# Reading a Helical Minibinder Against a Universal Stress Protein

The target is a universal stress protein from Gammaproteobacteria; the sequence used may be one domain of it. The binder is an 87-residue helical minibinder. Every structure and every verdict here is a structure prediction model's view of the interface, not a laboratory result.

Target sequence: MAEYKNVLVALDVCDDNNEIITRAASLSGSAANLRLIHMVEPIYYPENYMGGLSIDLQEKSIEFARQELRHAAIKFQIPEQNCHVNLGKASSGVHAFAREHSCDLVVIGSHGKHGLQLLLGSTATAILHGANCDVLAVRIAD

Starting binder sequence: DEERRERLRYMRQFLRDFMDRFYYRFLNRYRRRNGYFDKKSKEGKELYSALEKAEKAIEDGDFEKAEELIEELFELLIAMFRKLRKR

Modelled complex:
């Protein structure tokens, strides 16, 4: 049976990611071998507007995501260097990262509806369709 | 004038981006965990009051105040999210 050696967990830091990480760890053999990634979509404002705005929502998103990934890393004993917050669209950013690091599995979360029915959001669907490696969608209990 | 109308338009877009990136996402997580969000709770009143004040500040052209209120909203949301995570 093939063992996954380089597992990327693409997660939304606003979700409950415990089950996704646990499932990924069982497939990689250890949580310490996992890579966690959260993609932050860039915010583009007209050039002349940004000079007067004190709050940087993009930087706030990045800082929040880093803190949440650090919390997860401590909880699951994942090395901090394996936690990544990157700028870009979720699907293309995840695919680029997986290729760059030779990942053999990408693990994503999916929210179910009405019990057994699994609904894939647009981001999860895009990750599935563009992947160059195996993809596992883990159901997140509501 | 035109510059003020442009700044008003940008501040409205800024609030929309904040709502999409933080406010709705955090509230949706809260609702998934608890089944509802109580608008009459202490936290609910604080959130809606700050949001209403930020919207008014934007409409009144008090953009510095609006930014302060949005920063306050962000801190409130994060605090609520972290409490929820520990439960």

Two of the binder's helices, the first and the third, face the target. Near the start of helix 1, binder E6, R7 and Y10 meet target N48, Y49, P46 and G52. Further along, F14, F18 and F22 cover a greasy stretch that includes Y45, L53 and L57. Arginines then take over: R21 reaches the E41–P42 backbone, while R25, R29 and R32 face an acidic loop containing D12, D15 and D16. Helix 3 runs beside target residues 53 to 71, with I70, F74, I78 and F81 supplying hydrophobic contact and E67, E71, R82 and R85 supplying polar contact.

Each variant below is compared with the template, meaning the best design so far.

## 1. R21H + R85N

Binder R21, on helix 1, hydrogen-bonds to the backbone of target E41 and P42 and lies against E41 and I43. Binder R85, near the end of helix 3, forms a salt bridge with E68 and touches H71. This variant replaces both.

Scoring of R21H + R85N against the target places it below the template, as a prediction. H21 keeps only I43, and N85 is left with a marginal contact to E68. A likely reason is that neutral asparagine cannot pair with the acid at E68 as arginine does, though the two replacements are not separated. The template is unchanged.

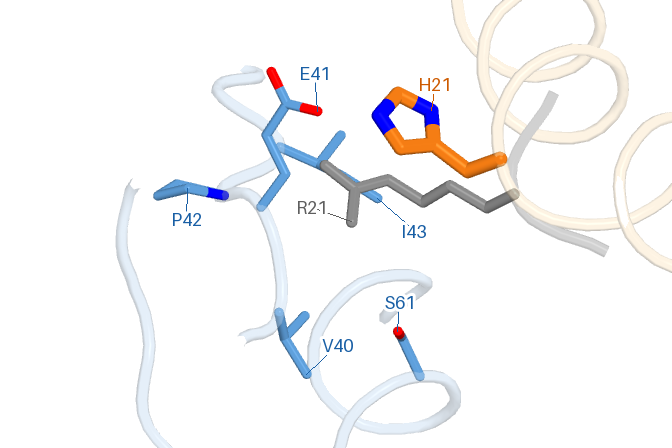
Close-up of R21H, with the old side chain gray, the new one orange and target residues V40, E41, P42, I43 and S61 blue. In every panel, a dashed line is a polar contact in that particular model; the text counts only contacts that most of the models share.

## 2. F22W + R29K + R82Y

F22 sits mid-helix 1 against target L57, K60 and S61. R29 hydrogen-bonds to the backbone of C14 and D15 and lies along the acidic loop. R82, on helix 3, hydrogen-bonds to Q67 and pairs with E68.

I'd call F22W + R29K + R82Y a heavy loser for predicted binding to the target. The binder shifts on the surface. W22 now meets F64 instead of its old neighbors, K29 keeps salt bridges to D12 and D15 but loses the backbone bonds, and Y82 contacts E68 and H71. Tryptophan's extra bulk may be hard to fit at 22, but three replacements came together and none can be singled out. The template stays.

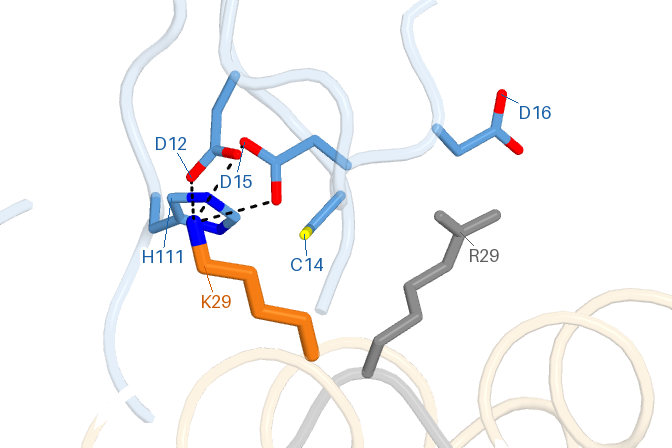
Close-up of R29K, with target residues D12, C14, D15, D16 and H111.

## 3. E75D + R82K

E75, on helix 3, has only a glancing contact with target K60. R82 is again the residue that bonds to Q67 and pairs with E68. Here one acid replaces another, and one base replaces another.

From what the model says, E75D + R82K likely enhances binding. D75 forms a salt bridge with K60, while K82 keeps the Q67 hydrogen bond and gives up E68. The binder also settles a little differently, with E6 bonding to Y49 and M11 reaching M50. The new pairing of opposite charges at K60 may help, though the shift clouds the comparison. Both replacements are carried forward in the new template.

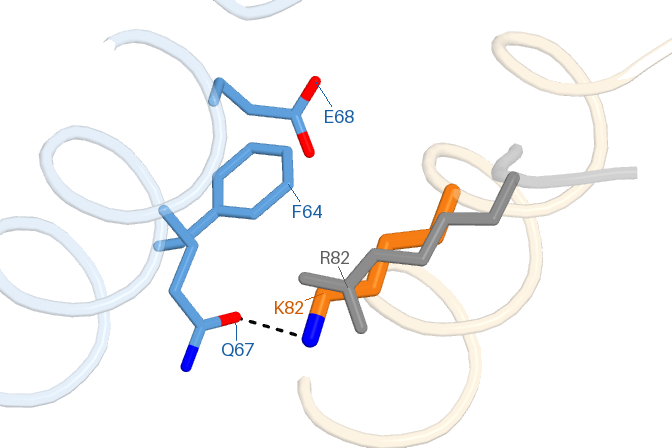
Close-up of R82K, with target residues F64, Q67 and E68.

## 4. R25L + I78P

R25, on helix 1, pairs with target D12 and touches C14. I78, within helix 3, rests against F64. The variant puts leucine at the first position and proline at the second.

When R25L + I78P is introduced into the template, predicted binding to the target is badly weakened. The model no longer settles on a reliable placement, so no contacts can be read for L25 or P78. Proline inside a helix disrupts the backbone hydrogen bonding that holds the helix together, which is a plausible cause. The template remains as it was.

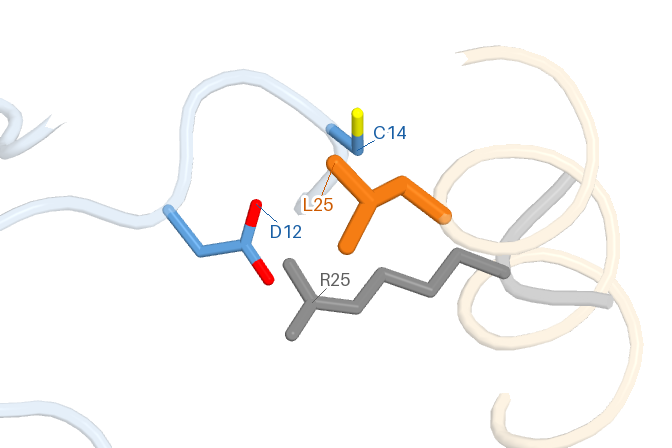
Close-up of R25L, with target residues D12 and C14.

## 5. I70Y + K82Y

Both positions are on helix 3. I70 lies against target L53, and K82 hydrogen-bonds to Q67. Each becomes tyrosine.

Scoring of I70Y + K82Y against the target places it far below the template in predicted binding. Again the model gives no dependable arrangement, so the contacts of the new tyrosines are unknown and cannot explain the drop. Nor can the fault be assigned to one position. The template is retained.

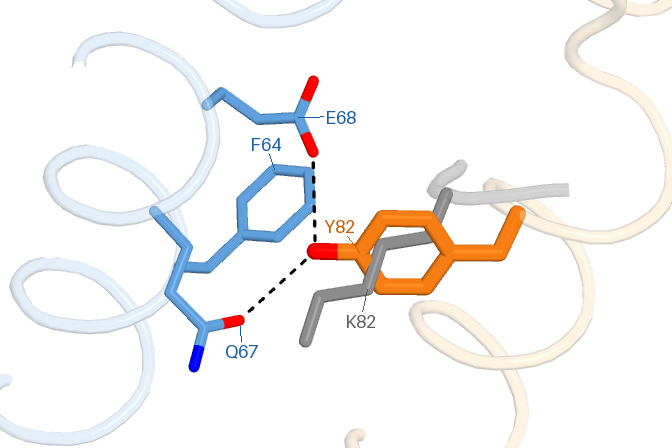
Close-up of K82Y, with target residues F64, Q67 and E68.

## 6. F22Y + E71R

In the current template, F22 makes only slight contact with target C14 and S61. E71, on helix 3, touches L53 but sits near D56, an acid facing an acid. The replacements add a hydroxyl at 22 and reverse the charge at 71.

I'd call F22Y + E71R a winner for predicted binding to the target. Y22 hydrogen-bonds to S61, and R71 keeps L53 while forming a salt bridge with D56. Turning a like-charge clash into an attraction is a reasonable explanation, but the tyrosine arrived at the same time and may share the credit. Both replacements join the template.

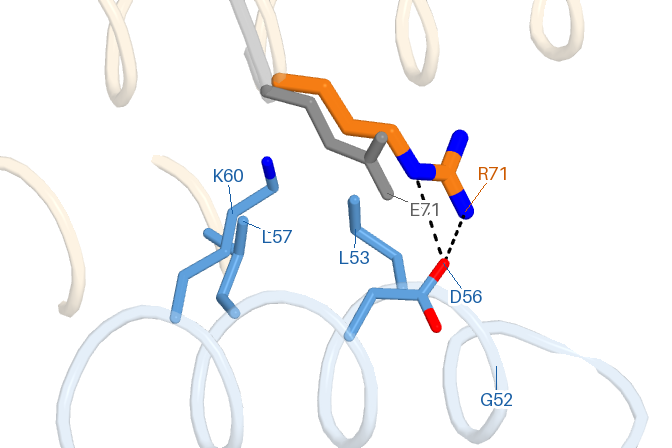
Close-up of E71R, with target residues G52, L53, D56, L57 and K60.

## 7. R29E + I78N

R29 lies against target D15 and D16 and pairs with D16. I78 rests on F64. The variant places an acid beside the acidic loop and a polar side chain in a hydrophobic spot.

From what the model says, R29E + I78N likely has no effect on binding. E29 sits near D15 with the same charge, while N78 still touches F64. Elsewhere, R25 gains a salt bridge with D15, and R33 reaches C14 and D16. Those neighboring arginines may compensate for the reversed charge. The template does not change.

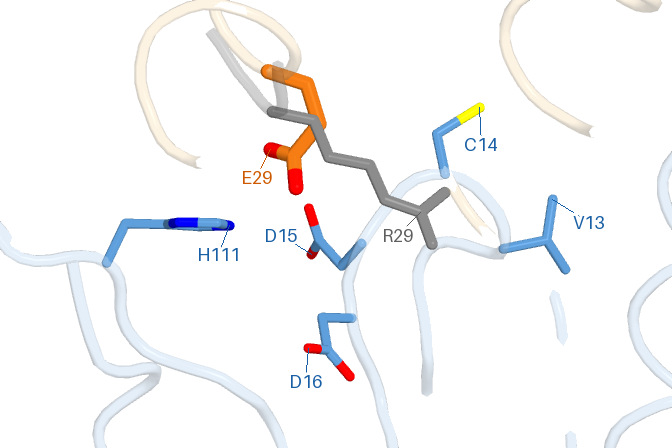
Close-up of R29E, with target residues V13, C14, D15, D16 and H111.

## 8. Y22F + R25K + F37E

Y22 hydrogen-bonds to target S61. R25 pairs with D12 and touches C14. F37, in a binder loop, has no lasting contact with the target.

When Y22F + R25K + F37E is introduced into the template, predicted binding to the target is weakened. F22 is reduced to a faint touch on S61, K25 preserves the D12 salt bridge and C14 contact, and E37 still contacts nothing. Phenylalanine has no hydroxyl with which to bond S61, so that loss may contribute, although the variant does not isolate it. The template holds.

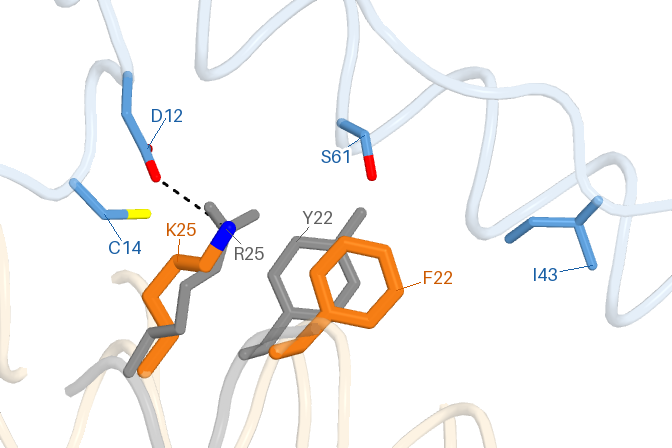
Close-up of R25K and Y22F, with target residues D12, C14, I43 and S61.

## 9. Y22A + F74Y

Y22 bonds to target S61. F74, on helix 3, covers L57, K60 and S61. One aromatic is cut back to alanine, and the other gains a hydroxyl.

Scoring of Y22A + F74Y against the target places it below the template, again as a prediction. A22 no longer reaches the target. Y74 keeps its predecessor's contacts and adds a hydrogen bond to S61, yet the pair still ranks lower. The likely reason is that alanine is too small to replace the lost aromatic contact at 22. The template is kept.

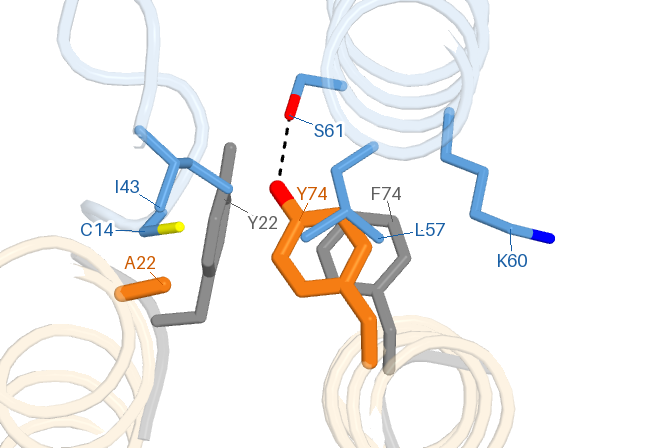
Close-up of F74Y and Y22A, with target residues C14, I43, L57, K60 and S61.

## 10. R29V + I70A

R29 faces target D15 and D16, with a salt bridge to D16. I70 lies against L53. Both become smaller hydrophobic residues.

I'd call R29V + I70A a loser for predicted binding to the target. V29 turns to C14 and leaves the acids, while A70 still touches L53. Alanine offers less hydrophobic surface than isoleucine, which may weaken the L53 contact, but the effect of R29V is not separated. The template stands.

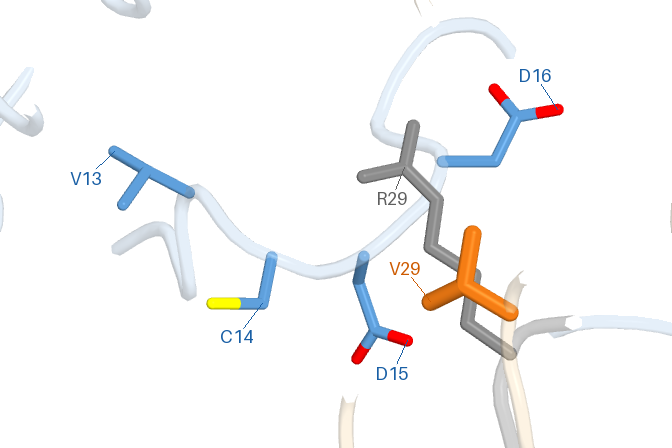
Close-up of R29V, with target residues V13, C14, D15 and D16.

## 11. D17K + R21K + R25V

All three positions are on helix 1. D17 hydrogen-bonds to target Y45 and touches I43. R21 bonds to the E41 backbone and contacts E41 and I43. R25 pairs with D12 and touches C14.

From what the model says, D17K + R21K + R25V likely has no effect on binding. K17 and K21 keep I43 but lose their hydrogen bonds, and V25 keeps only C14. R29 does pick up a bond to the C14 backbone, but the contacts do not clearly explain why so many polar losses leave the ranking level. The template is not updated.

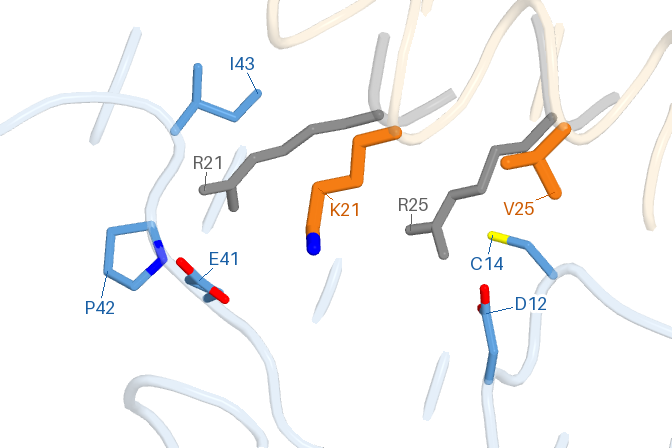
Close-up of R21K and R25V, with target residues D12, C14, E41, P42 and I43.

## 12. R32N + F81V

R32, late in helix 1, pairs with target D15 and lies against H111. F81, on helix 3, covers C14 and F64.

When R32N + F81V is introduced into the template, predicted binding to the target is weakened. N32 only grazes H111 and D142, and V81 keeps F64 but drops C14. Both new side chains are smaller and reach less of the target, a likely but unseparated cause. The template carries on.

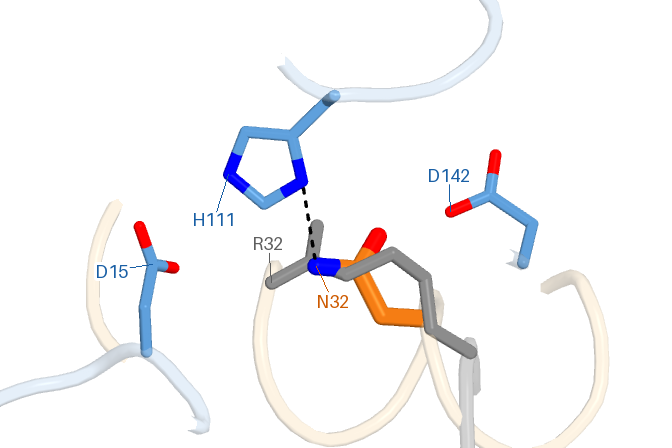
Close-up of R32N, with target residues D15, H111 and D142.

## 13. E3K + R25S

E3, at the start of helix 1, has a slight contact with target Y49. R25 again pairs with D12 and touches C14.

Scoring of E3K + R25S against the target places it level with the template in predicted binding. K3 touches Y49 as lightly as before, and S25 has only a faint contact with C14. Q13 and F14 gain contacts with Y45 and I43, but whether these offset the lost salt bridge is unclear. The template is the same.

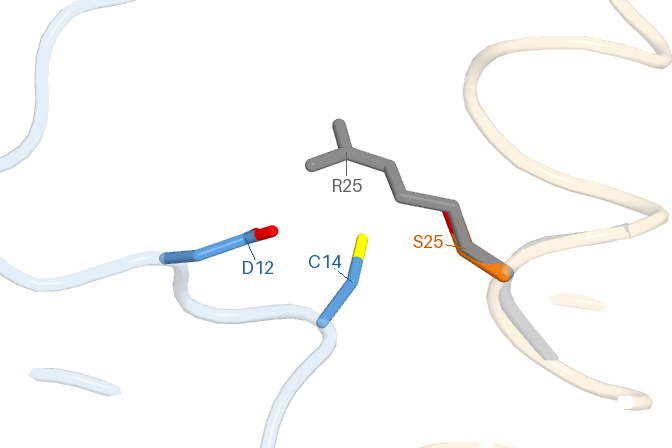
Close-up of R25S, with target residues D12 and C14.

## 14. R21H + R29L

R21 bonds to the backbone of target E41, and R29 pairs with D16 while contacting D15. This variant removes both arginines.

I'd call R21H + R29L neutral for predicted binding to the target. H21 only brushes C14 and E41, and L29 stays against D15 without a salt bridge. Q13 and F14 again gain contacts with Y45 and I43, but the contacts alone do not account for the level result. The template remains.

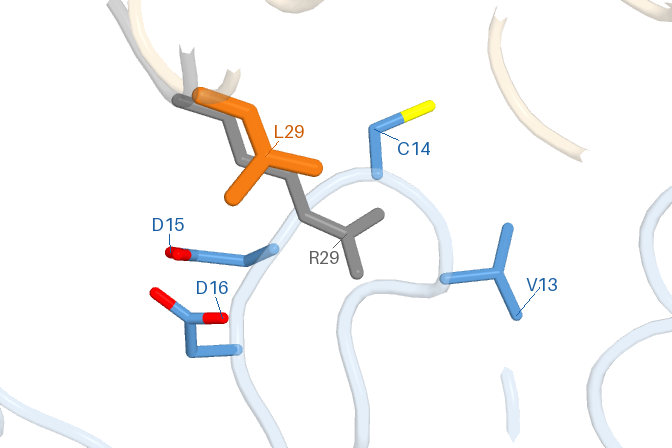
Close-up of R29L, with target residues V13, C14, D15 and D16.

## 15. F14A + R25K + I78F

F14, on helix 1, covers target Y45, M50, L53, S54 and L57. R25 pairs with D12 and touches C14. I78, on helix 3, rests on F64. One large side chain is trimmed, one base is exchanged for another, and one aliphatic residue becomes aromatic.

From what the model says, F14A + R25K + I78F likely enhances binding. A14 retains only Y45, K25 keeps both of its predecessor's contacts, and F78 extends from F64 to K60 and S61. Nearby, Y10 reaches M50 and R7 bonds to the Y49 backbone. The larger aromatic at 78 may supply useful surface, though no replacement is isolated. All three enter the template.

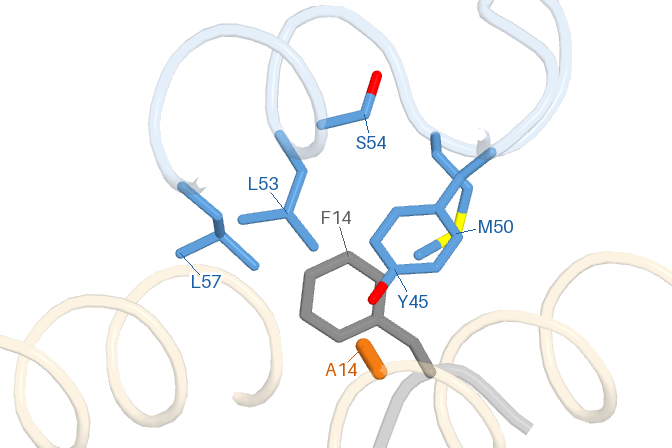
Close-up of F14A, with target residues Y45, M50, L53, S54 and L57.

## 16. E6L + R21Y

E6, near the start of helix 1, lies against target Y49. R21 hydrogen-bonds to the backbone of E41 and P42 and contacts E41.

When E6L + R21Y is introduced into the template, predicted binding to the target is weakened. L6 still meets Y49, while Y21 loses the backbone bonds and makes only light contact with D12, C14 and H38. Earlier variants lost bonds at 21 without always falling, so the contacts do not settle the cause. The template is unchanged.

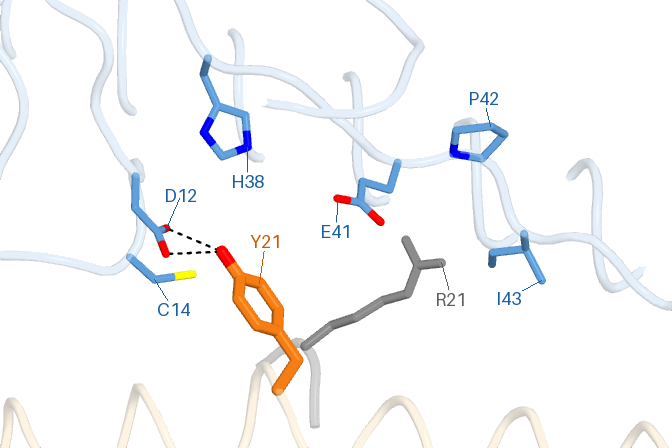
Close-up of R21Y, with target residues D12, C14, H38, E41, P42 and I43.

## The final design and what this target wants

The overall best is the template from the fifteenth variant. It differs from the start by F14A, F22Y, R25K, E71R, E75D, I78F and R82K, and is predicted to bind far better.

Final binder sequence: DEERRERLRYMRQALRDFMDRYYYKFLNRYRRRNGYFDKKSKEGKELYSALEKAEKAIEDGDFEKAEELIRELFDLLFAMFKKLRKR

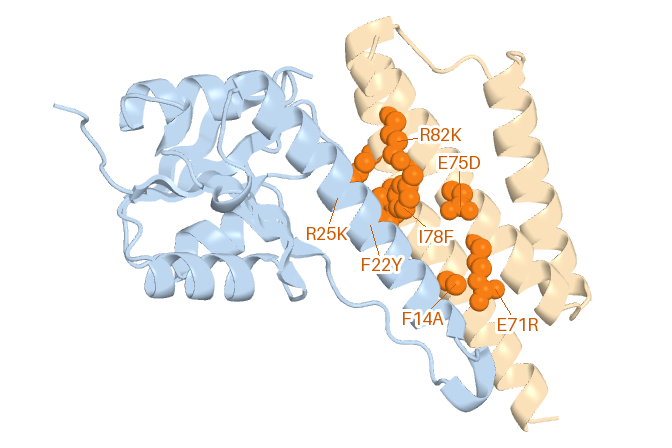
The whole final complex, with the target pale blue, the binder pale orange and the side chains that differ from the start shown as orange spheres.

The predictions favor a binder that lays two helices on this surface and matches each region's chemistry. On helix 3, they favor hydrophobic side chains at 70, 74, 78 and 81 against target L53, L57 and F64. Phenylalanine at 78 belongs to the best design, and proline there is best avoided. Shrinking 70 or 81 appears only in variants that fell, always with a partner edit.

Around that strip, charge should complement the target: a base at 71 for D56, an acid at 75 for K60, and a base at 85 for E68. Position 82 favors lysine, which bonds to Q67; tyrosine there appears only in variants that fell far, never alone.

On helix 1, tyrosine at 22 is favored for its contact with S61; phenylalanine, alanine and tryptophan all appear in losing combinations. Y10 and its neighbors cover Y49 and M50, while alanine at 14 is tolerated in the best design. Basic residues at 25, 29 and 32 suit the acidic loop, but the model is forgiving at 25 and 29, where several uncharged replacements, and even an acid at 29, rank level in combination. Arginine at 21 is also sometimes replaceable, though no substitute there improves the prediction. Because most edits were tested together, these preferences are best treated as hypotheses to test one residue at a time.